Student: A tryptophan on one of the target's helices sits at the centre of this site. The target is an aminoglycoside-2''-adenylyltransferase from Lachnospiraceae: MLTELHEKVLLKICMLLHDSGKDVCWGLIGSTSFALQGMDYEPHDIDIQTDEATAYILGELLKEYEVQPVTFSCNEKIRSHFGKFLVDGMEVEVMGDIQKKPADEWENIIPLDTLLDYVDWNGYQVPVLKLSYEAEAYRKLGRLEKAEQLERFSRERQLQIWGRINDNKATRIQ

The starting design is a 63-residue minibinder: SSSSLTEEGRKLIKKIKRESGSLLSFLSETLDFYEEMSDDDWEAMKDLGEEIAKKEGIKVNFR

Folding the sequences together gives this model.
């Protein structure tokens, strides 16, 4: 369940990206994404994954809120075009072309547009990362209980959708 | 070959079997393409889904 502040900040981000007129590729990750997808979460920040170009576009759109400018950041486990912002008291983090190093080799960048689902929210088609992909990421980090939570929720939701489609096909006989 | 299945349906079945697909990946793949499936394709997917669920020890009704 999003707080009023959280909704206002997310709406601002959606408006800024939509109104930019630019070809952007982004998706919500983490607890905000889980909450929008129907999981019982109460997020207190906003985490956004993007391609490289969109990270810098969003960094300019949020410039007045900048805590840490979007720049290439790399440590032993994670690298990305990373930026941090404080938008009306809400922490927002941006990670462009994020890569992890699970076995001492940097993973390849996967085209983000192949990893997105969309949620109808306040008049926007809000992009979110597929829960199956996030679950796999948690497994790579050794967080198996979290991965299993995401997998179970995703499976149950997908089975419900599957059942509705199957019911529709049965009623359209003829 | 299954003459009642579409080419796309056969390709998807082969892909899922080749990748040793989990139940989650099976659900994702079939939900991405269900609008393009014939009725025979969809029935074959129910059979495949039951097989995958059984291998994972998950009780699911695809019927």
């Amino acid at each position: 369940m999003l707080t009023e502040l959280h909704e206002k900040v997310l709406l601002k981000i959606c408006m800024l990206l939509h109104d930019s007129g630019k070809d952007v590729c982004w998706g919500l990750i983490g607890s905000t994404s889980f909450a929008l997808q129907g999981m019982d979460y109460e997020p207190h920040d906003i985490d956004i994954q993007t391609d490289e170009a969109t990270a810098y576009i969003l960094g300019e759109l949020l410039k007045e809120y900048e805590v840490q400018p979007v720049t290439f950041s790399c440590n032993e486990k994670i690298r990305s075009h990373f930026g941090k912002f404080l938008v009306d008291g809400m922490e927002v983090e941006v990670m462009g072309d994020i890569q992890k190093k699970p076995a001492d080799e940097w993973e390849n960048i996967i085209p983000l547009d192949t990893l997105l689902d969309y949620v109808d929210w306040n008049g926007y088609q809000v992009p979110v990362l597929k829960l199956s992909y996030e679950a796999e990421a948690y497994r790579k980090l050794g967080r198996l209980e979290k991965a299993e939570q995401l997998e179970r929720f995703s499976r149950e939701r997908q089975l419900q959708i599957w059942g509705r489609i199957n019911d529709n096909k049965a009623t359209r006989i003829q | 070959s299954s003459s009642s299945l579409t080419e796309e349906g056969r390709k998807l079945i082969k892909k899922i079997k080749r990748e040793s697909g989990s139940l989650l990946s099976f659900l994702s793949e079939t939900l991405d393409f269900y609008e393009e499936m014939s009725d025979d394709d969809w029935e074959a997917m129910k059979d495949l889904g039951e097989e995958i669920a059984k291998k994972e020890g998950i009780k699911v009704n695809f019927r």

How do they meet?

Tutor: All structures and outcomes here are computational estimates, with nothing measured. The binder's second and third helices and its tail gather around that tryptophan, Trp162. Residues we mention above 100 are the target's; the rest are the binder's.

Student: The first trial puts methionine in place of Leu27 and tryptophan in place of Phe62. What happens?

Tutor: It ranks lower than the start. Leu27, on the second helix, lies against target Arg155, Gln158, Leu159 and Trp162, and the tail's Phe62 shares the latter two. The variant has no reliable placement, so its contacts are unknown.

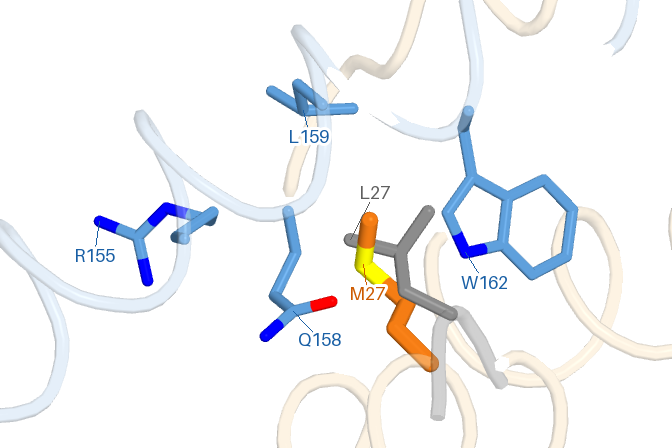
Methionine in place of Leu27 near target Arg155, Gln158, Leu159 and Trp162, with the old side chain gray, the new orange and target residues blue. Each close-up shows one of several predicted models, with close polar atoms joined by dashes; only those that persist from model to model count as bonds in the text.

Student: What about serine in place of Tyr34 and tryptophan in place of Met37?

Tutor: Computed binding goes down. Tyr34 rests on target Ile165, while Met37, in a loop, grazes Lys169. Serine may leave Ile165 uncovered, but the new model is too uncertain to tell.

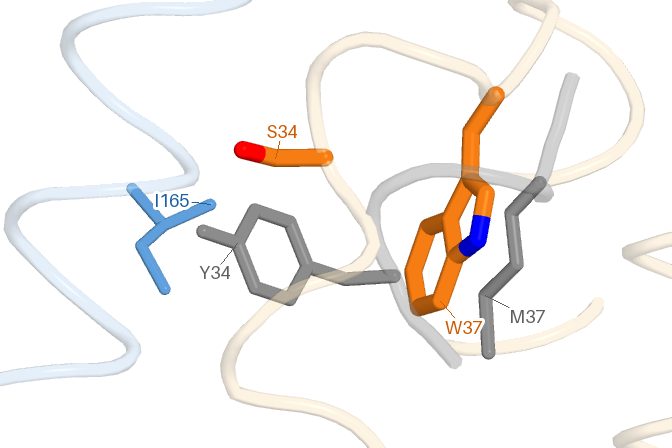
Serine in place of Tyr34 and tryptophan in place of Met37, with target Ile165.

Student: And phenylalanine in place of Leu27, methionine in place of Leu31 and tyrosine in place of Phe62?

Tutor: That is predicted to be severely damaging. All the original residues touch target Trp162, with Leu31 also meeting Gln158 and Ile161. The replacements may fit that surface poorly, though no dependable arrangement emerges.

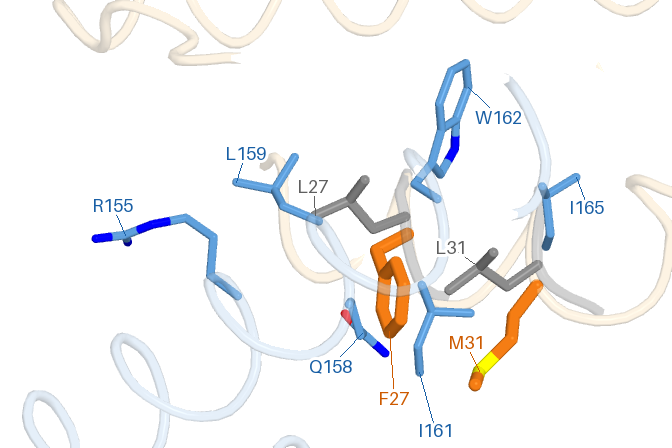
Phenylalanine in place of Leu27 and methionine in place of Leu31, overlaid on the earlier pose, near target Gln158, Leu159, Ile161 and Trp162.

Student: Valine in place of Thr30, with histidine in place of Lys46?

Tutor: The pair outperforms the start in silico and becomes the current lead. Val30 trades threonine's hydrogen bond to target Trp162 for nonpolar contact. His46, on the third helix, keeps lysine's contact with Trp162 and hydrogen bond to Asn166, and also hydrogen-bonds to Trp162. Elsewhere, Asp39 gains a salt bridge with Lys169, Met45 meets Trp162, and Phe62 adds a backbone hydrogen bond to Asn166. The tryptophan seems better enclosed, though neither swap can claim the credit alone.

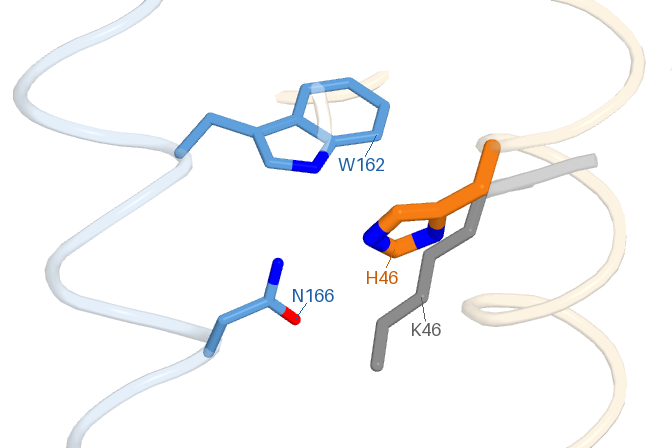
Histidine in place of Lys46, with target Trp162 and Asn166.

Student: From there, glutamine in place of Leu24, phenylalanine in place of Met45 and glutamate in place of His46?

Tutor: Computed binding drops sharply. Leu24 nestles among target Ser132, Glu151, Ser154 and Arg155, while Met45 and His46 adjoin Trp162. Disturbing both patches may be too much, but the variant cannot be placed with confidence.

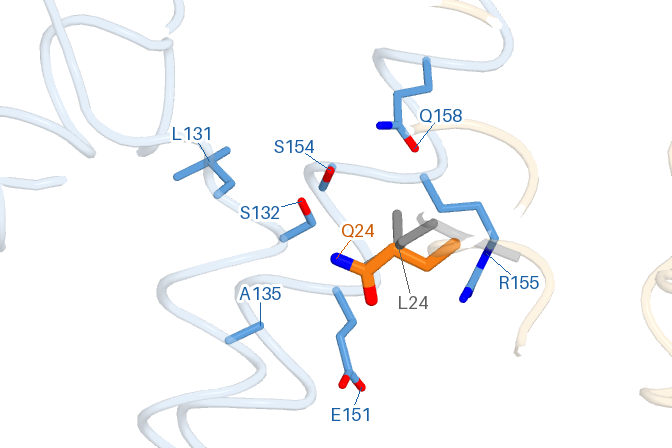
Glutamine in place of Leu24, near target Ser132, Glu151, Ser154 and Arg155.

Student: How about phenylalanine in place of Leu23, aspartate in place of Ser28 and leucine in place of Phe62?

Tutor: These are predicted to be beneficial, and all join the current lead. Phe23 keeps leucine's contact with target Arg155 and also reaches Leu159. Where Ser28 only brushes Gln158, Asp28 hydrogen-bonds to it and Ser132 and lies against Lys130, whose positive charge plausibly suits an acid. Leu62 gives up Leu159 but retains Trp162 and the backbone hydrogen bonds. Meanwhile, Leu27 loses Arg155, and Asp32 gains a salt bridge with Lys130 while approaching the like-charged Asp117.

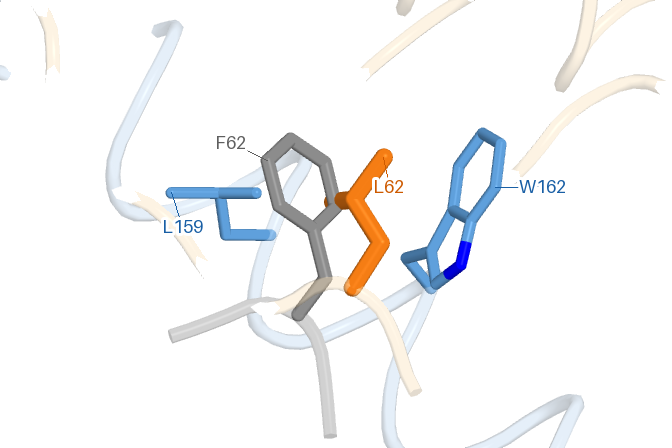
Leucine in place of Phe62, with target Leu159 and Trp162.

Student: Phenylalanine in place of Tyr34 and lysine in place of Asp39?

Tutor: This trial ranks far lower than the current lead. Position 34, beside target Ile165, loses only a hydroxyl, whereas Asp39 forms salt bridges with Lys169 and Arg172. Lysine would probably repel them, although there is no trustworthy structure to confirm it.

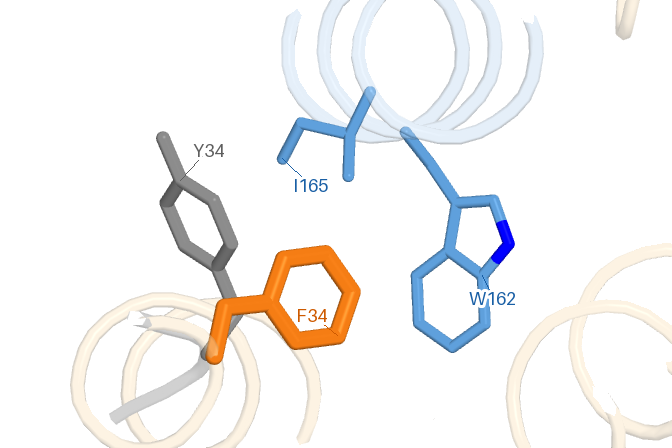
Phenylalanine in place of Tyr34, with target Trp162 and Ile165.

Student: What do glutamine in place of Asp28 and glutamate in place of Asp32 do?

Tutor: They are predicted to be strongly deleterious. Gln28 exchanges aspartate's contacts for a hydrogen bond to the backbone of target Tyr118, and Glu32 loses the Lys130 salt bridge without finding a steady partner. The binder shifts, moving Phe23 from Arg155 and Leu159 to Gln158 and Trp162. Short acids may hold this edge in position better.

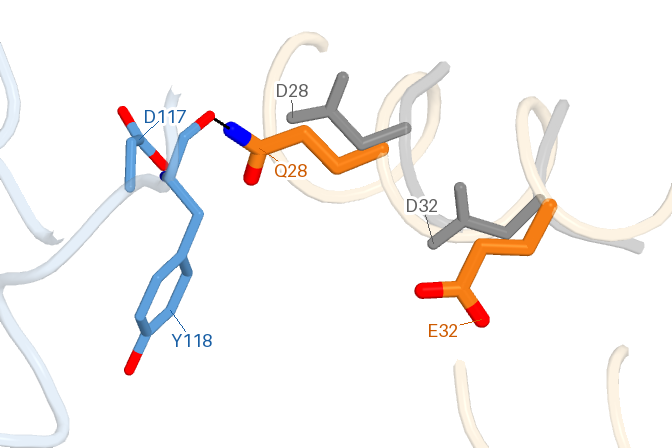
Glutamine in place of Asp28 and glutamate in place of Asp32, with target Asp117 and Tyr118 and the old binder overlaid on the new pose.

Student: Glycine in place of Leu27, alanine in place of Val30 and tyrosine in place of Arg63?

Tutor: The variant badly underperforms in silico. Leu27 and Val30 help cover target Trp162, while the terminal Arg63 hardly reaches Asn166. No clear binding mode appears, but smaller residues probably remove that cover, and glycine can loosen a helix.

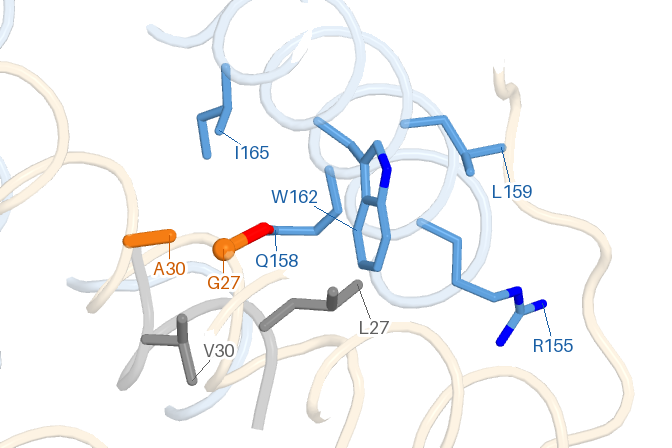
Glycine in place of Leu27 and alanine in place of Val30, near target Gln158, Leu159 and Trp162.

Student: And leucine in place of Ser2 with glutamate in place of Ile58?

Tutor: Computed binding goes up, making this the current lead. Loop residue Ile58 only skims target Arg155, whereas Glu58 forms a salt bridge with it; Phe23 loses its contact there. Position 2 has no lasting target contact either way. The charge pairing is the likelier explanation, but the swaps are not tested separately.

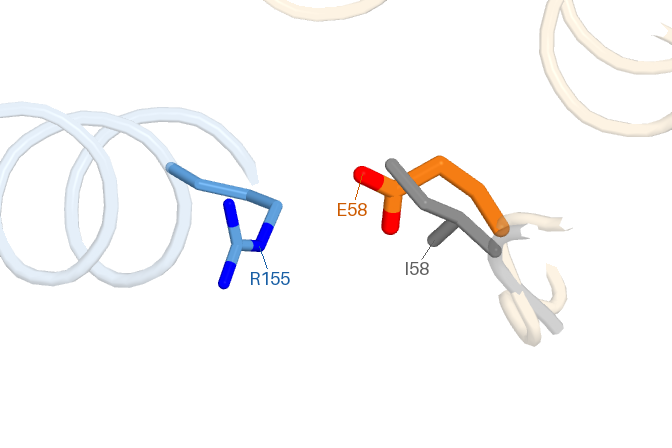
Glutamate in place of Ile58, with target Arg155.

Student: Asparagine in place of Ser4 and glutamate in place of Asp28?

Tutor: That ranks much lower. Ser4, in a loop, has no stable target partner, so suspicion falls on position 28. Glutamate keeps the charge but may be too long for the hydrogen bonds to target Ser132 and Gln158. Its placement is unresolved.

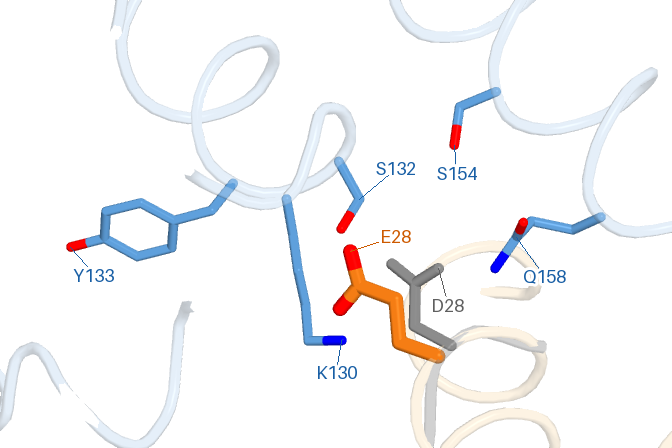
Glutamate in place of Asp28, overlaid on the earlier pose, near target Lys130, Ser132 and Gln158.

Student: What about arginine in place of Leu31 and leucine in place of Met45?

Tutor: Computed binding falls steeply. Arg31 keeps target Ile161 and forms a salt bridge with Asp117, but leaves Gln158 and Trp162 and approaches the positive Lys130 and Arg157. Leu45 scarcely reaches Trp162, and His46 loses its hydrogen bond there. The new bridge apparently cannot offset repulsion and lost packing.

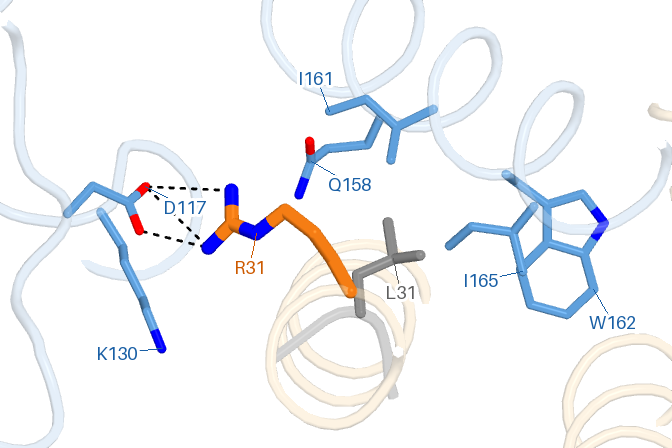
Arginine in place of Leu31, near target Asp117, Lys130, Ile161 and Trp162.

Student: Arginine in place of Leu24, with isoleucine in place of both Phe26 and Met45?

Tutor: This set is predicted to be very damaging. Leu24 sits beside target Arg155, where another positive charge may be unwelcome, and isoleucine may not reach Trp162 as Phe26 and Met45 do. The predicted complex is too doubtful to settle either idea.

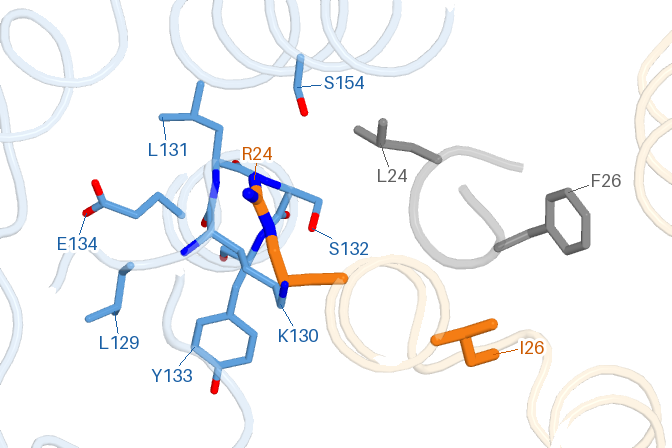
Arginine in place of Leu24 and isoleucine in place of Phe26, overlaid on the earlier pose, near target Lys130, Ser132 and Ser154.

Student: Tyrosine in place of Leu27 and glutamate in place of Leu31?

Tutor: In silico, they underperform by a wide margin. These leucines lie a helical turn apart against target Gln158 and Trp162. Burying a hydroxyl and a charge there is probably costly, though the new contacts cannot be read reliably.

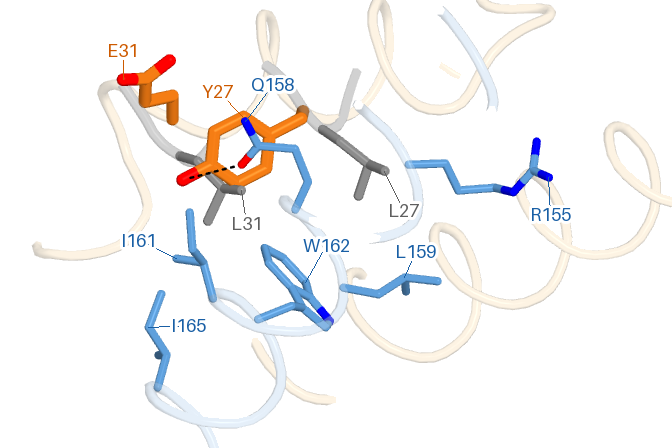
Tyrosine in place of Leu27 and glutamate in place of Leu31, near target Gln158, Leu159, Ile161 and Trp162.

Student: How do arginine in place of Asp28 and isoleucine in place of Leu31 fare?

Tutor: They rank far lower, with no convincing placement. Arginine puts a positive charge where aspartate meets target Lys130, and isoleucine branches nearer the backbone than leucine, perhaps altering the fit against Ile161 and Trp162.

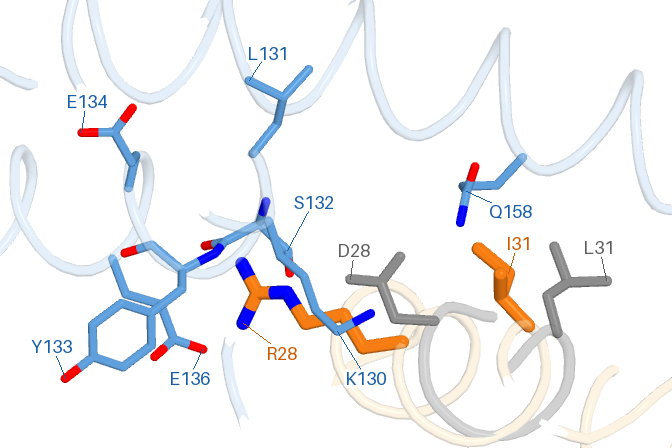
Arginine in place of Asp28 and isoleucine in place of Leu31, overlaid on the earlier pose, near target Lys130, Ser132 and Gln158.

Student: Histidine in place of Asp28 and tryptophan in place of Asp32?

Tutor: The pair is predicted to be highly deleterious. Both acids beside target Lys130 give way to rings, which plausibly removes the attraction there. Where those rings would sit remains uncertain.

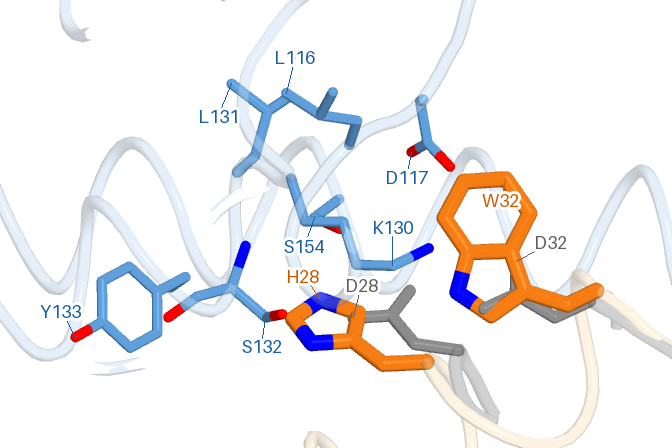
Histidine in place of Asp28 and tryptophan in place of Asp32, overlaid on the earlier pose, near target Asp117, Lys130 and Ser132.

Student: Asparagine in place of Leu24 and tyrosine in place of Asp32?

Tutor: Computed binding goes down a long way. Asn24 leaves leucine's patch and merely grazes target Gln158, while Tyr32 finds nothing steady to replace the Lys130 salt bridge. Asp28 also loses its packing against Lys130, and Val60 against Leu159, suggesting a wider loosening.

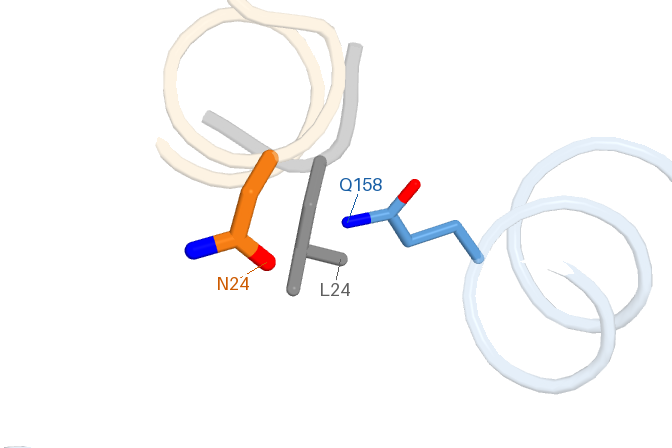
Asparagine in place of Leu24, with target Gln158 and the old binder overlaid on the new pose.

Student: And phenylalanine in place of Leu27 with valine in place of Glu58?

Tutor: That greatly underperforms the current lead in silico. Phe27 touches the same target residues as leucine, but Phe23 loses Leu159 and Leu31 loses Trp162, so the ring may crowd its neighbours. Val58 contacts Arg155 without a salt bridge. Either swap could be responsible.

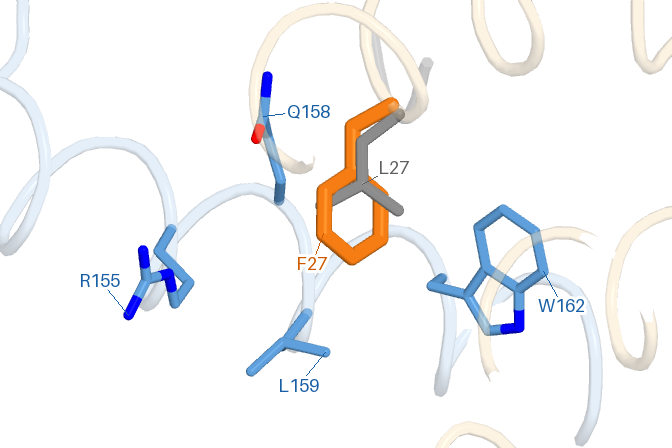
Phenylalanine in place of Leu27, with target Arg155, Gln158, Leu159 and Trp162.

Student: Which design comes out best overall?

Tutor: The one from the tenth trial, which ranks far higher than the start. It carries Leu2, Phe23, Asp28, Val30, His46, Glu58 and Leu62: SLSSLTEEGRKLIKKIKRESGSFLSFLDEVLDFYEEMSDDDWEAMHDLGEEIAKKEGEKVNLR

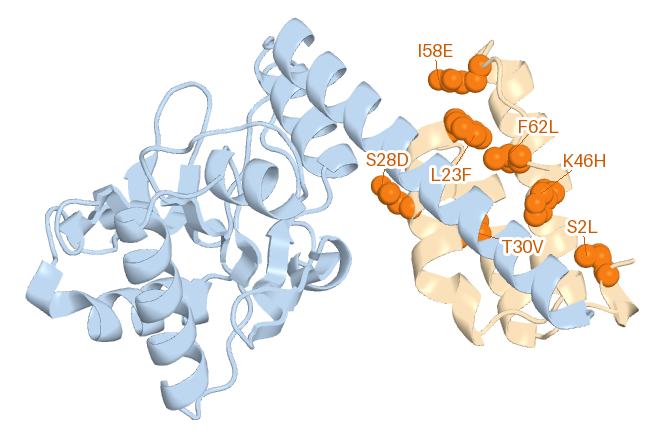
The whole final complex, with the target pale blue, the binder pale orange and side chains that differ from the start as orange spheres.

Student: So what does this target want from a binder?

Tutor: The predictions favor a largely nonpolar enclosure for target Trp162, built from binder Phe26, Leu27, Val30, Leu31, Trp42, Met45, His46 and Leu62, with hydrogen bonds to Asn166 from Trp42, His46 and the tail's backbone. Around it, Phe23 and Val60 cover Leu159, Tyr34 covers Ile165, and Leu24 fills the patch by Ser154.

At the rim, they favor acids facing the target's positive residues: short aspartates at 28 and 32 by Lys130, Asp39 by Lys169 and Arg172, and Glu58 by Arg155.

They argue against polar or charged residues at 24 and 31, replacing the leucines at 27 and 31 even with other nonpolar residues, lengthening Asp28, and reversing the rim's charges. Since every trial combines swaps, these preferences are inferred from patterns rather than established for any single position.